Side-chain substitutions in a minibinder against a STAS domain-containing protein

The target is a STAS domain-containing protein from Alphaproteobacteria.

Target sequence: MSVIVEGGTIRLVGLCPVEDAEPLLSALQDDPTRAVDVSGLESAHFAVIQLLTLFAATVEGEFPDPFLRTLCLQSLATGAGRANPV

Starting binder sequence: SEEIEAARRVLEEYMKSPELLEAAKRIYRRAVRRRGGEPSEEGERRLDRIKDRVEEIADEGLREIEEGGSPRVLERIRERLLETMEELRRVIA

Co-folded model of the target and the binder:
Amino acid sequence: MSVIVEGGTIRLVGLCPVEDAEPLLSALQDDPTRAVDVSGLESAHFAVIQLLTLFAATVEGEFPDPFLRTLCLQSLATGAGRANPV
Amino acid sequence: SEEIEAARRVLEEYMKSPELLEAAKRIYRRAVRRRGGEPSEEGERRLDRIKDRVEEIADEGLREIEEGGSPRVLERIRERLLETMEELRRVIA
């Protein structure tokens, strides 16, 4: 199991195959304010990435994969709407 | 470069997974039911179209990378994938 729920944080560690999408969804639906920490992630199926961009309020850490990193940052910015003005 | 290889890996892993549509449909059904609704045939049909679109993007992207990957190629692939992710958000959220 590559999805670890630790209170207000969900940690993704190692390889996250498509089967991890459902545990991740459940954890986010149980508490939508949970941050998702990707600092321990080595790889993830695109479905897991789609779920992160759809439901994660906060993603902490950096993806090791530079292509996914840029894609996820762009998607999260779009999904959250415009940045809050100061 | 590292980013080109990362993109190839992402696209290849996606193309290897026949379960993507079933996972997307499971996510859709759970999200809709969690907020008190019921899944619809229209919603599931939109997911089918999104899946087909992502497969098309991945297949074309892998060919473009094989022919000579560049930052511009990667930007185009990301933009097209982002469009599908936004459409997915409209279906599920």

All structures and outcomes described here come from computation rather than measurement.

The first trial changes the binder's leucine 20 to tyrosine, alanine 23 to valine, isoleucine 50 to valine and alanine 93 to glutamine, and the result is a large improvement in predicted binding. On helix 2, Tyr20 lies against the target's His45 and Ala47 as leucine does, but adds a hydrogen bond to target Gln50. Nearby, Val23 rests on target Val18, which alanine hardly reaches. Val50, on helix 3, newly grazes target Gln50, and the terminal Gln93 gains a hydrogen bond to target Asn84.

The binder's loop adjusts too: Tyr14 shifts its packing from target Phe46 to Ser43, Ala44 and His45, while binder Ser17 leaves His45. Fuller packing and new hydrogen bonds plausibly both help, though no single substitution can be credited. All four are carried forward in the running best.

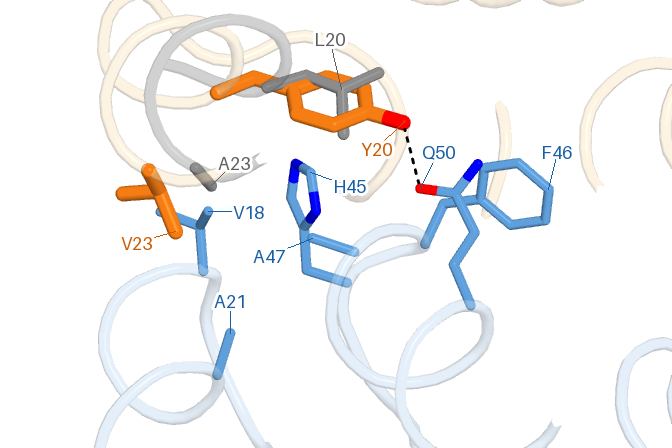
Leucine 20 to tyrosine and alanine 23 to valine, with old side chains in gray, new ones in orange, and target residues including Val18, His45, Ala47 and Gln50 in blue. Each close-up shows one of several predicted models, with close polar atoms joined by dashes; only those that persist from model to model count as bonds in the text.

Bearing a substitution of arginine 30 to tryptophan, the binder is predicted to hold the target less strongly than the running best does. From helix 2, Arg30 forms a salt bridge with the target's Glu22, hydrogen bonds to its Ser26 and Gln29, and leans on its Leu25. Tryptophan lies against target Leu25, Gln29 and Phe55 but makes none of those polar bonds, and binder Val23 and Ile27 lose their contacts with target Val18 and Leu25. The larger nonpolar surface apparently fails to repay these losses, and arginine stays.

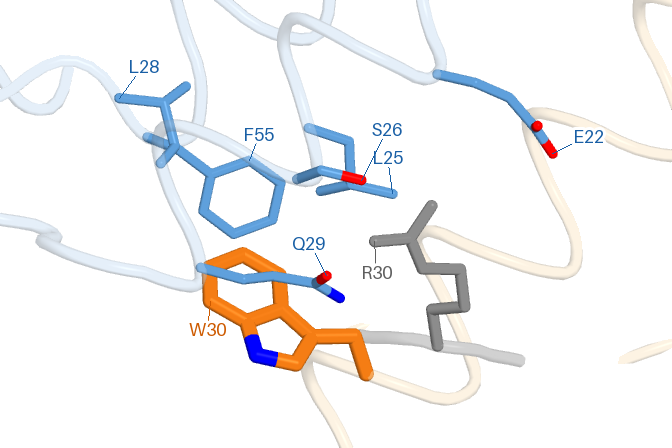
Arginine 30 to tryptophan, beside target Glu22, Leu25, Ser26, Gln29 and Phe55.

The next trial changes glutamate 75 to leucine on the binder's helix 4, and the computed affinity is lower than that of the running best. Glutamate only brushes target Gln74, and leucine has no lasting contact with the target, so the contacts do not explain the decline. Glu75 is retained.

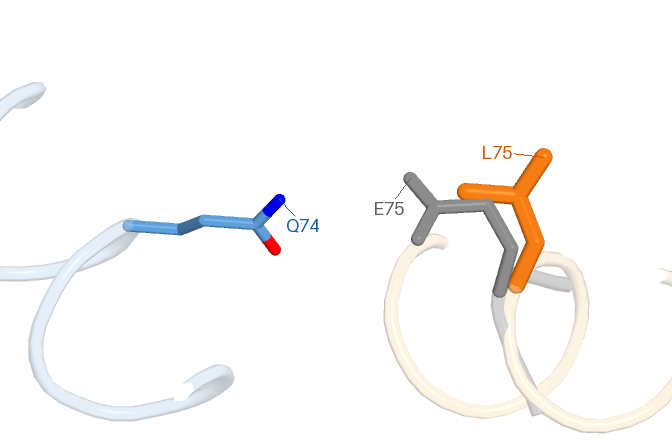
Glutamate 75 to leucine, with target Gln74.

If the binder's glutamate 19 is changed to phenylalanine, binding is expected to be poorer. This helix 2 glutamate sits close to the target's own Glu19, and the substitution removes that pairing of like charges. The ring finds no steady partner, however, and binder Tyr14 loses both its packing against target Ser43 and Ala44 and its main-chain hydrogen bond with target Phe46. Disturbing the loop may cost more than relieving the repulsion saves. The substitution is dropped.

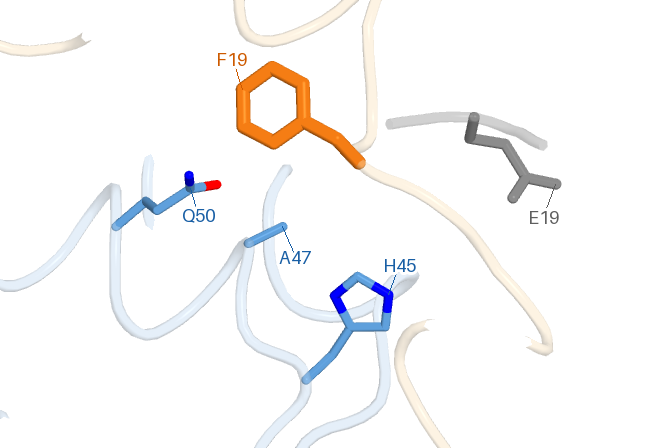
Glutamate 19 to phenylalanine, with the old binder laid onto the new pose and target His45, Ala47 and Gln50 drawn.

Relative to the running best, changing arginine 78 to methionine is predicted to disfavor complex formation. Both side chains reach from the binder's helix 4 to the target's Phe67, Thr70 and Leu71. Elsewhere, binder Ile77 parts from target Phe67, while binder Glu86 meets target Thr78. This exchange offers no clear reason for the outcome, and Arg78 remains.

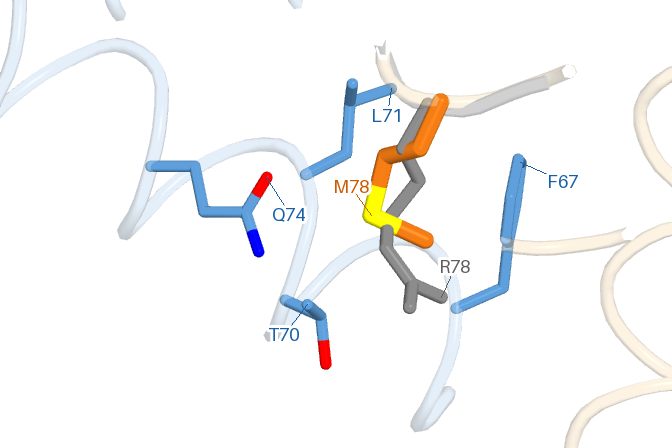
Arginine 78 to methionine, near target Phe67, Thr70, Leu71 and Gln74.

Change valine 10 to tyrosine, and what follows is an improvement in modelled binding. Valine, on the binder's helix 1, touches target Phe67 and Leu68. Tyrosine keeps both and extends to target Ala44 and Phe46, packing against them and hydrogen bonding to their backbone. The site seems to suit a ring that covers nonpolar surface while delivering a hydroxyl to main-chain groups. Hydrogen bonds also appear from binder Glu3 to target Thr70 and from binder Arg78 to target Gln74, although some packing on target Phe67 and Thr53 is lost. Tyr10 joins the running best.

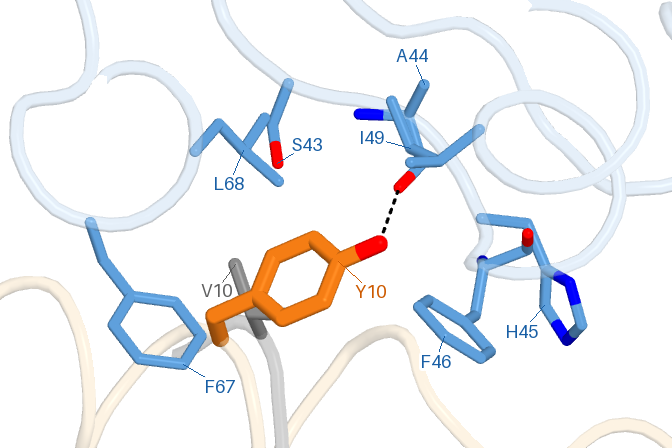
Valine 10 to tyrosine, among target Ala44, Phe46, Ile49, Phe67 and Leu68.

Bearing lysine 16 to glutamate, valine 23 to glutamate, arginine 26 to alanine and valine 54 to alanine together, the binder is computed to bind less strongly. In the loop, Glu16 makes a backbone hydrogen bond to target His45, which lysine scarcely meets. On helix 2, Glu23 still touches target Val18 but brings a negative charge close to target Glu22, just as Ala26 gives up a salt bridge to that residue. On helix 3, Ala54 loses valine's contact with target Phe46. Binder Arg30 picks up a salt bridge to Glu22, but repulsion and lost packing probably outweigh it. The individual effects cannot be separated, and none of the four is kept.

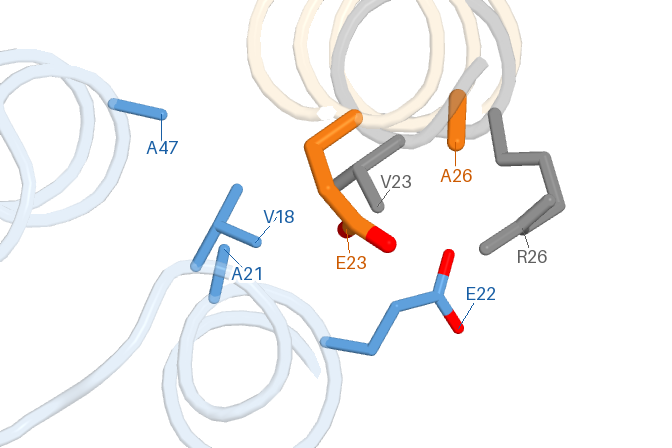
Valine 23 to glutamate and arginine 26 to alanine, with target Val18, Ala21, Glu22 and Ala47.

With the binder's arginine 78 changed to valine, predicted affinity is about the same as that of the running best. Valine touches target Leu71 and Gln74 but gives up arginine's contacts with Phe67 and Thr70 and its hydrogen bond to Gln74. Binder Leu74 now meets target Phe67, and binder Met85 meets target Thr53, perhaps in compensation. Arginine is kept, though it appears dispensable here. Why methionine fares worse, in a design lacking Tyr10, remains unclear.

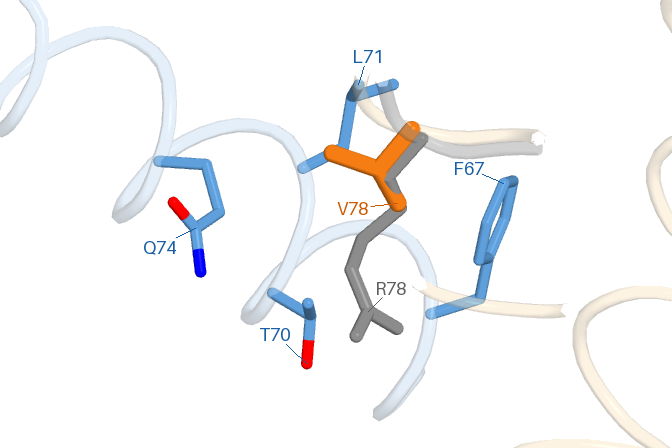
Arginine 78 to valine, near target Phe67, Thr70, Leu71 and Gln74.

If alanine 31 is changed to valine on the binder's helix 2, binding is expected to be better. Alanine only skims the target's Gln29 and Phe55, whereas valine settles against its Leu25 and Phe55. The branched side chain probably fills a hydrophobic space that a methyl group leaves open. Binder Arg35 also gains a hydrogen bond to the backbone of target Pro85, and binder Ser17 reaches target Val18, while binder Arg34 leaves target Val86. Val31 is carried forward.

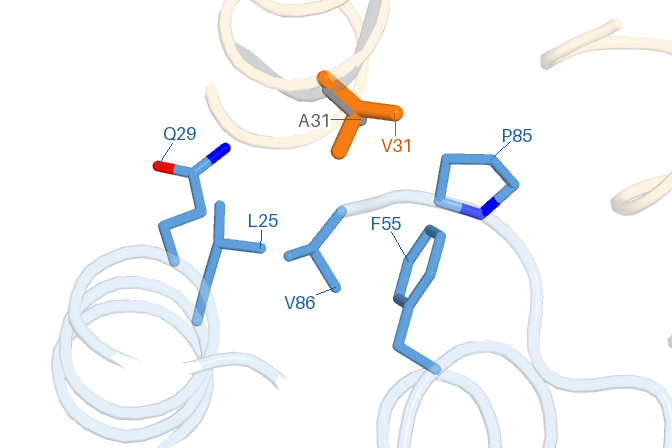
Alanine 31 to valine, beside target Leu25, Gln29, Phe55, Pro85 and Val86.

Relative to this running best, serine 17 to leucine disfavors the modelled complex. The small serine in the binder's loop rests against target Val18, while leucine, despite its greater reach, makes no stable contact. The loop may be unable to present a bulkier side chain to the target. Ser17 stays.

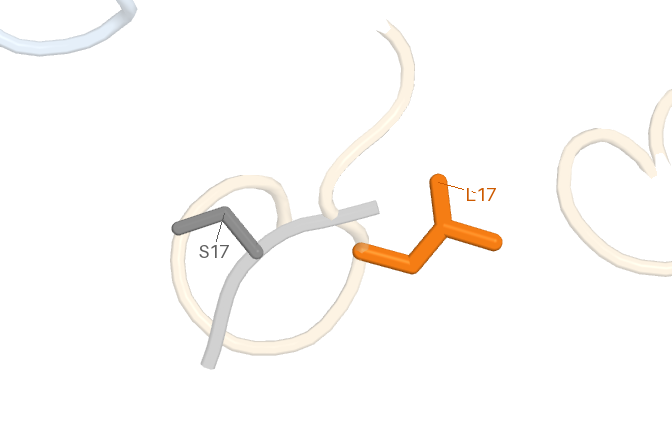
Serine 17 to leucine, with the old binder laid onto the new pose and no target residue near enough to be drawn.

Introduce alanine 6 to arginine, methionine 15 to asparagine, methionine 85 to tyrosine and glutamine 93 to leucine, and the result is a large decline in predicted binding. On the binder's helix 1, Arg6 trades contact with target Pro66 for contact with Asp65 and for a salt bridge and backbone hydrogen bond with Glu42. In the loop, Asn15 loses methionine's hold on target Phe46. On helix 4, Tyr85 also leaves Phe46, keeping target Leu71 and adding Ile49, Gln50 and Thr53. Binder residue 93 only grazes target Asn84 in either form.

Binder Tyr10 gains other packing but loses its hydrogen bonds to the target backbone. Disruption around target Phe46 is thus a plausible cause, even though binder Leu11 now touches that ring. No one substitution can be blamed, and all are set aside.

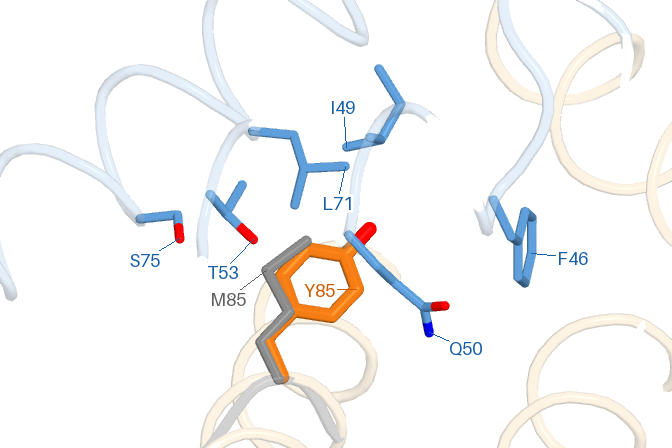
Methionine 85 to tyrosine, among target Phe46, Ile49, Gln50, Thr53 and Leu71.

Bearing arginine 35 to asparagine on helix 2, the binder has essentially unchanged predicted binding strength. Both residues lie against target Pro85 and hydrogen bond to its backbone, so this contact appears to need neither arginine's length nor its charge. The running best keeps Arg35.

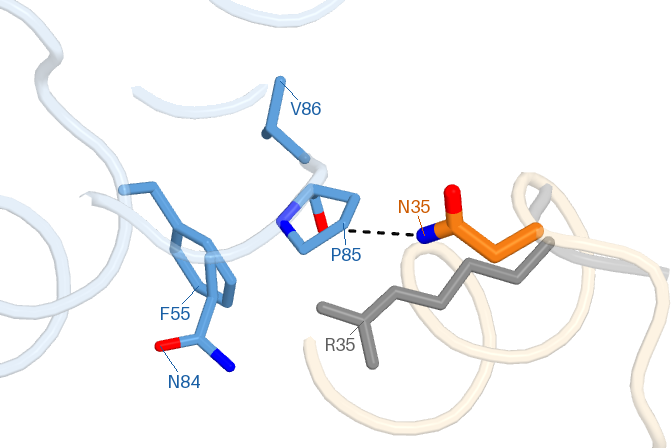
Arginine 35 to asparagine, with target Phe55, Asn84, Pro85 and Val86.

With the binder's leucine 82 changed to proline, computed affinity is lower than that of the running best. Leucine, on helix 4, fits against the target's Leu71, Gln74 and Ser75, whereas proline retains only a faint contact with Ser75. Binder Arg78 also loses its hydrogen bond to target Gln74, and binder Leu81 its contact with target Phe67. Proline lacks the amide hydrogen that a helix uses, so local distortion may compound the lost packing. Leu82 is retained.

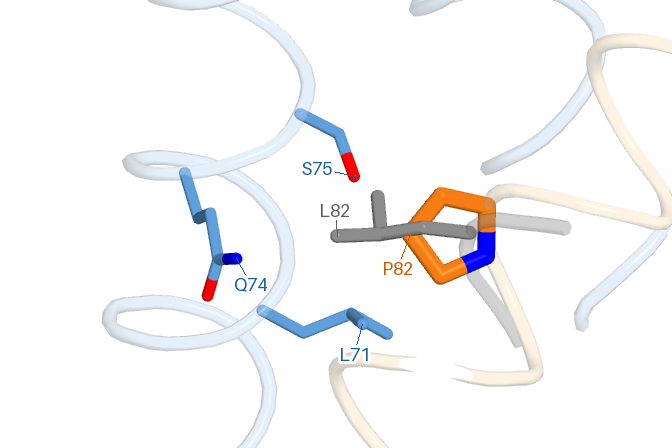
Leucine 82 to proline, beside target Leu71, Gln74 and Ser75.

If the binder's arginine 35 is changed to alanine, binding is expected to be comparable. The packing and hydrogen bond with target Pro85 disappear, while binder Arg89 gains a hydrogen bond to the backbone of target Arg82 and binder Ile92 meets target Asn84. The link to Pro85 seems either to contribute little or to be readily offset. The running best is unchanged.

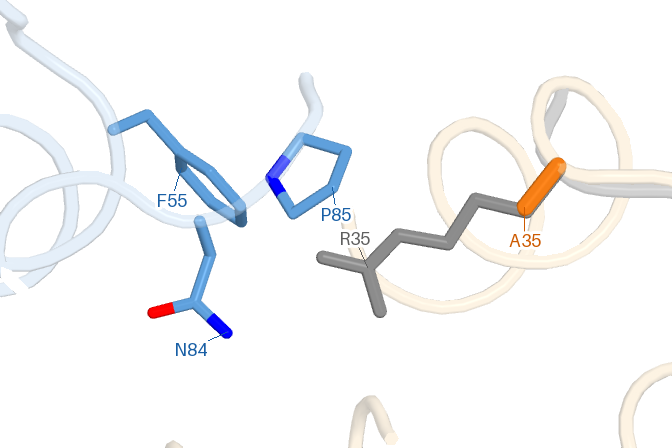
Arginine 35 to alanine, with target Phe55, Asn84 and Pro85.

Relative to the running best, arginine 34 to tryptophan is predicted to disfavor complex formation. Arginine, on the binder's helix 2, lies along target Gln29 and hydrogen bonds to its backbone. Tryptophan touches target Gln29 and Pro32 without that bond, and binder Arg35 lets go of target Pro85. Since alanine is tolerated at position 35, the lost bond to Gln29 or the bulk of the ring is the likelier cause. Arg34 stays.

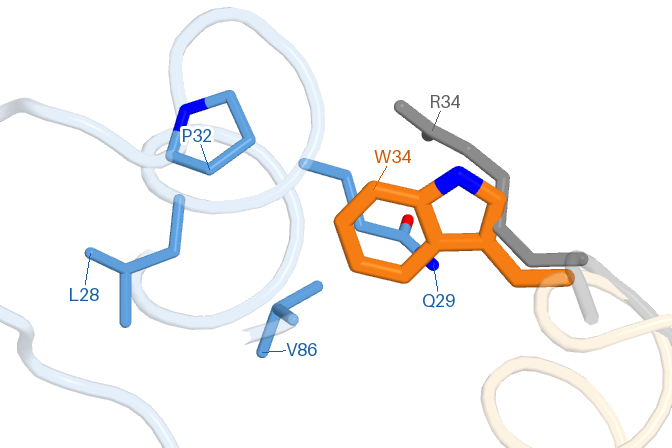
Arginine 34 to tryptophan, near target Leu28, Gln29, Pro32 and Val86.

Change leucine 81 to isoleucine on the binder's helix 4, and there is no appreciable shift in modelled binding. Both isomers sit against the target's Phe46, Phe67 and Leu71, suggesting that this hydrophobic patch accepts either pattern of branching. Leucine is kept.

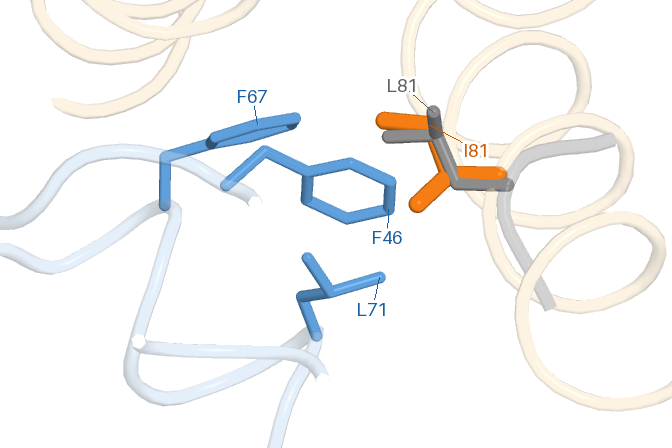
Leucine 81 to isoleucine, among target Phe46, Phe67 and Leu71.

Bearing glutamate 3 to aspartate, glutamate 19 to leucine, arginine 35 to methionine and leucine 88 to proline, the binder is predicted to bind less strongly. The shorter Asp3, on helix 1, loses the hydrogen bond to target Thr70 and hardly reaches target Pro66. Leu19 replaces a like-charge pairing with packing against the target's Val18 and Glu19, while Met35 loses contact with target Pro85. Pro88 gives up most of leucine's contact with target Gln50 and Leu54 and may distort helix 4. The proline is a reasonable suspect, but the trial does not isolate it. None of these substitutions is kept.

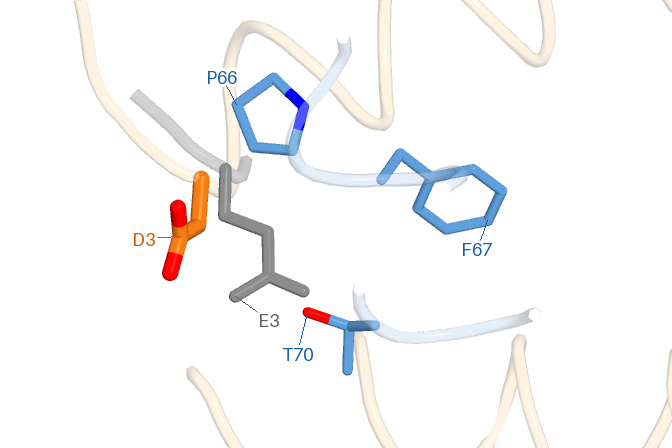
Glutamate 3 to aspartate, beside target Pro66, Phe67 and Thr70.

The best design overall differs from the start by Tyr10, Tyr20, Val23, Val31, Val50 and Gln93. It is predicted to bind far better than the starting binder, and its interface is modelled with confidence.

Final binder sequence: SEEIEAARRYLEEYMKSPEYLEVAKRIYRRVVRRRGGEPSEEGERRLDRVKDRVEEIADEGLREIEEGGSPRVLERIRERLLETMEELRRVIQ

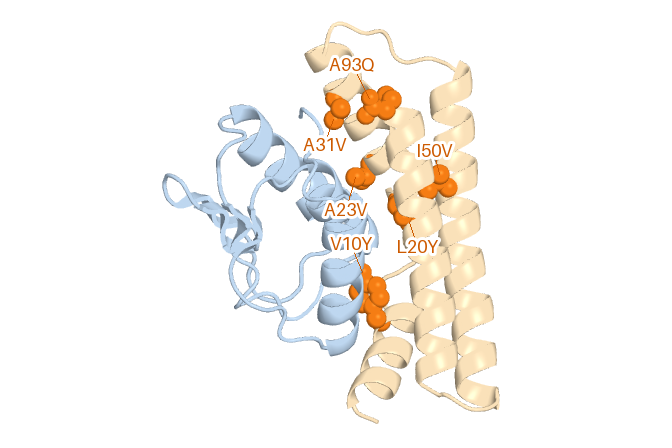
The whole final complex, with the target in pale blue, the binder in pale orange and the side chains that differ from the start as orange spheres.

The predictions favor a binder that covers the target's Phe46, Phe67, Leu68 and Leu71 with nonpolar surface. At binder position 10 they prefer tyrosine, which also hydrogen bonds to the target backbone. Binder Met15, Val54, Leu82, Met85 and either leucine or isoleucine at 81 complete this cover, and Leu88 extends it to target Leu54. On helix 2 they favor valine over alanine at 31, against target Leu25 and Phe55. Tyr20, bonded to target Gln50, and Val23, against target Val18, are supported as part of a group. Facing the target's polar Glu22, Ser26 and Gln29, the best design keeps arginines at 26, 30 and 34, whereas position 35 is permissive.

The predictions disfavor tryptophan at binder positions 30 and 34, proline at 82, leucine at 17 and phenylalanine at 19, as well as leucine at 75 and methionine at 78 for reasons the contacts leave open. Less directly, the combined substitutions warn against placing negative charge beside target Glu22, putting proline at binder position 88, and disturbing the packing and backbone hydrogen bonds around target Phe46.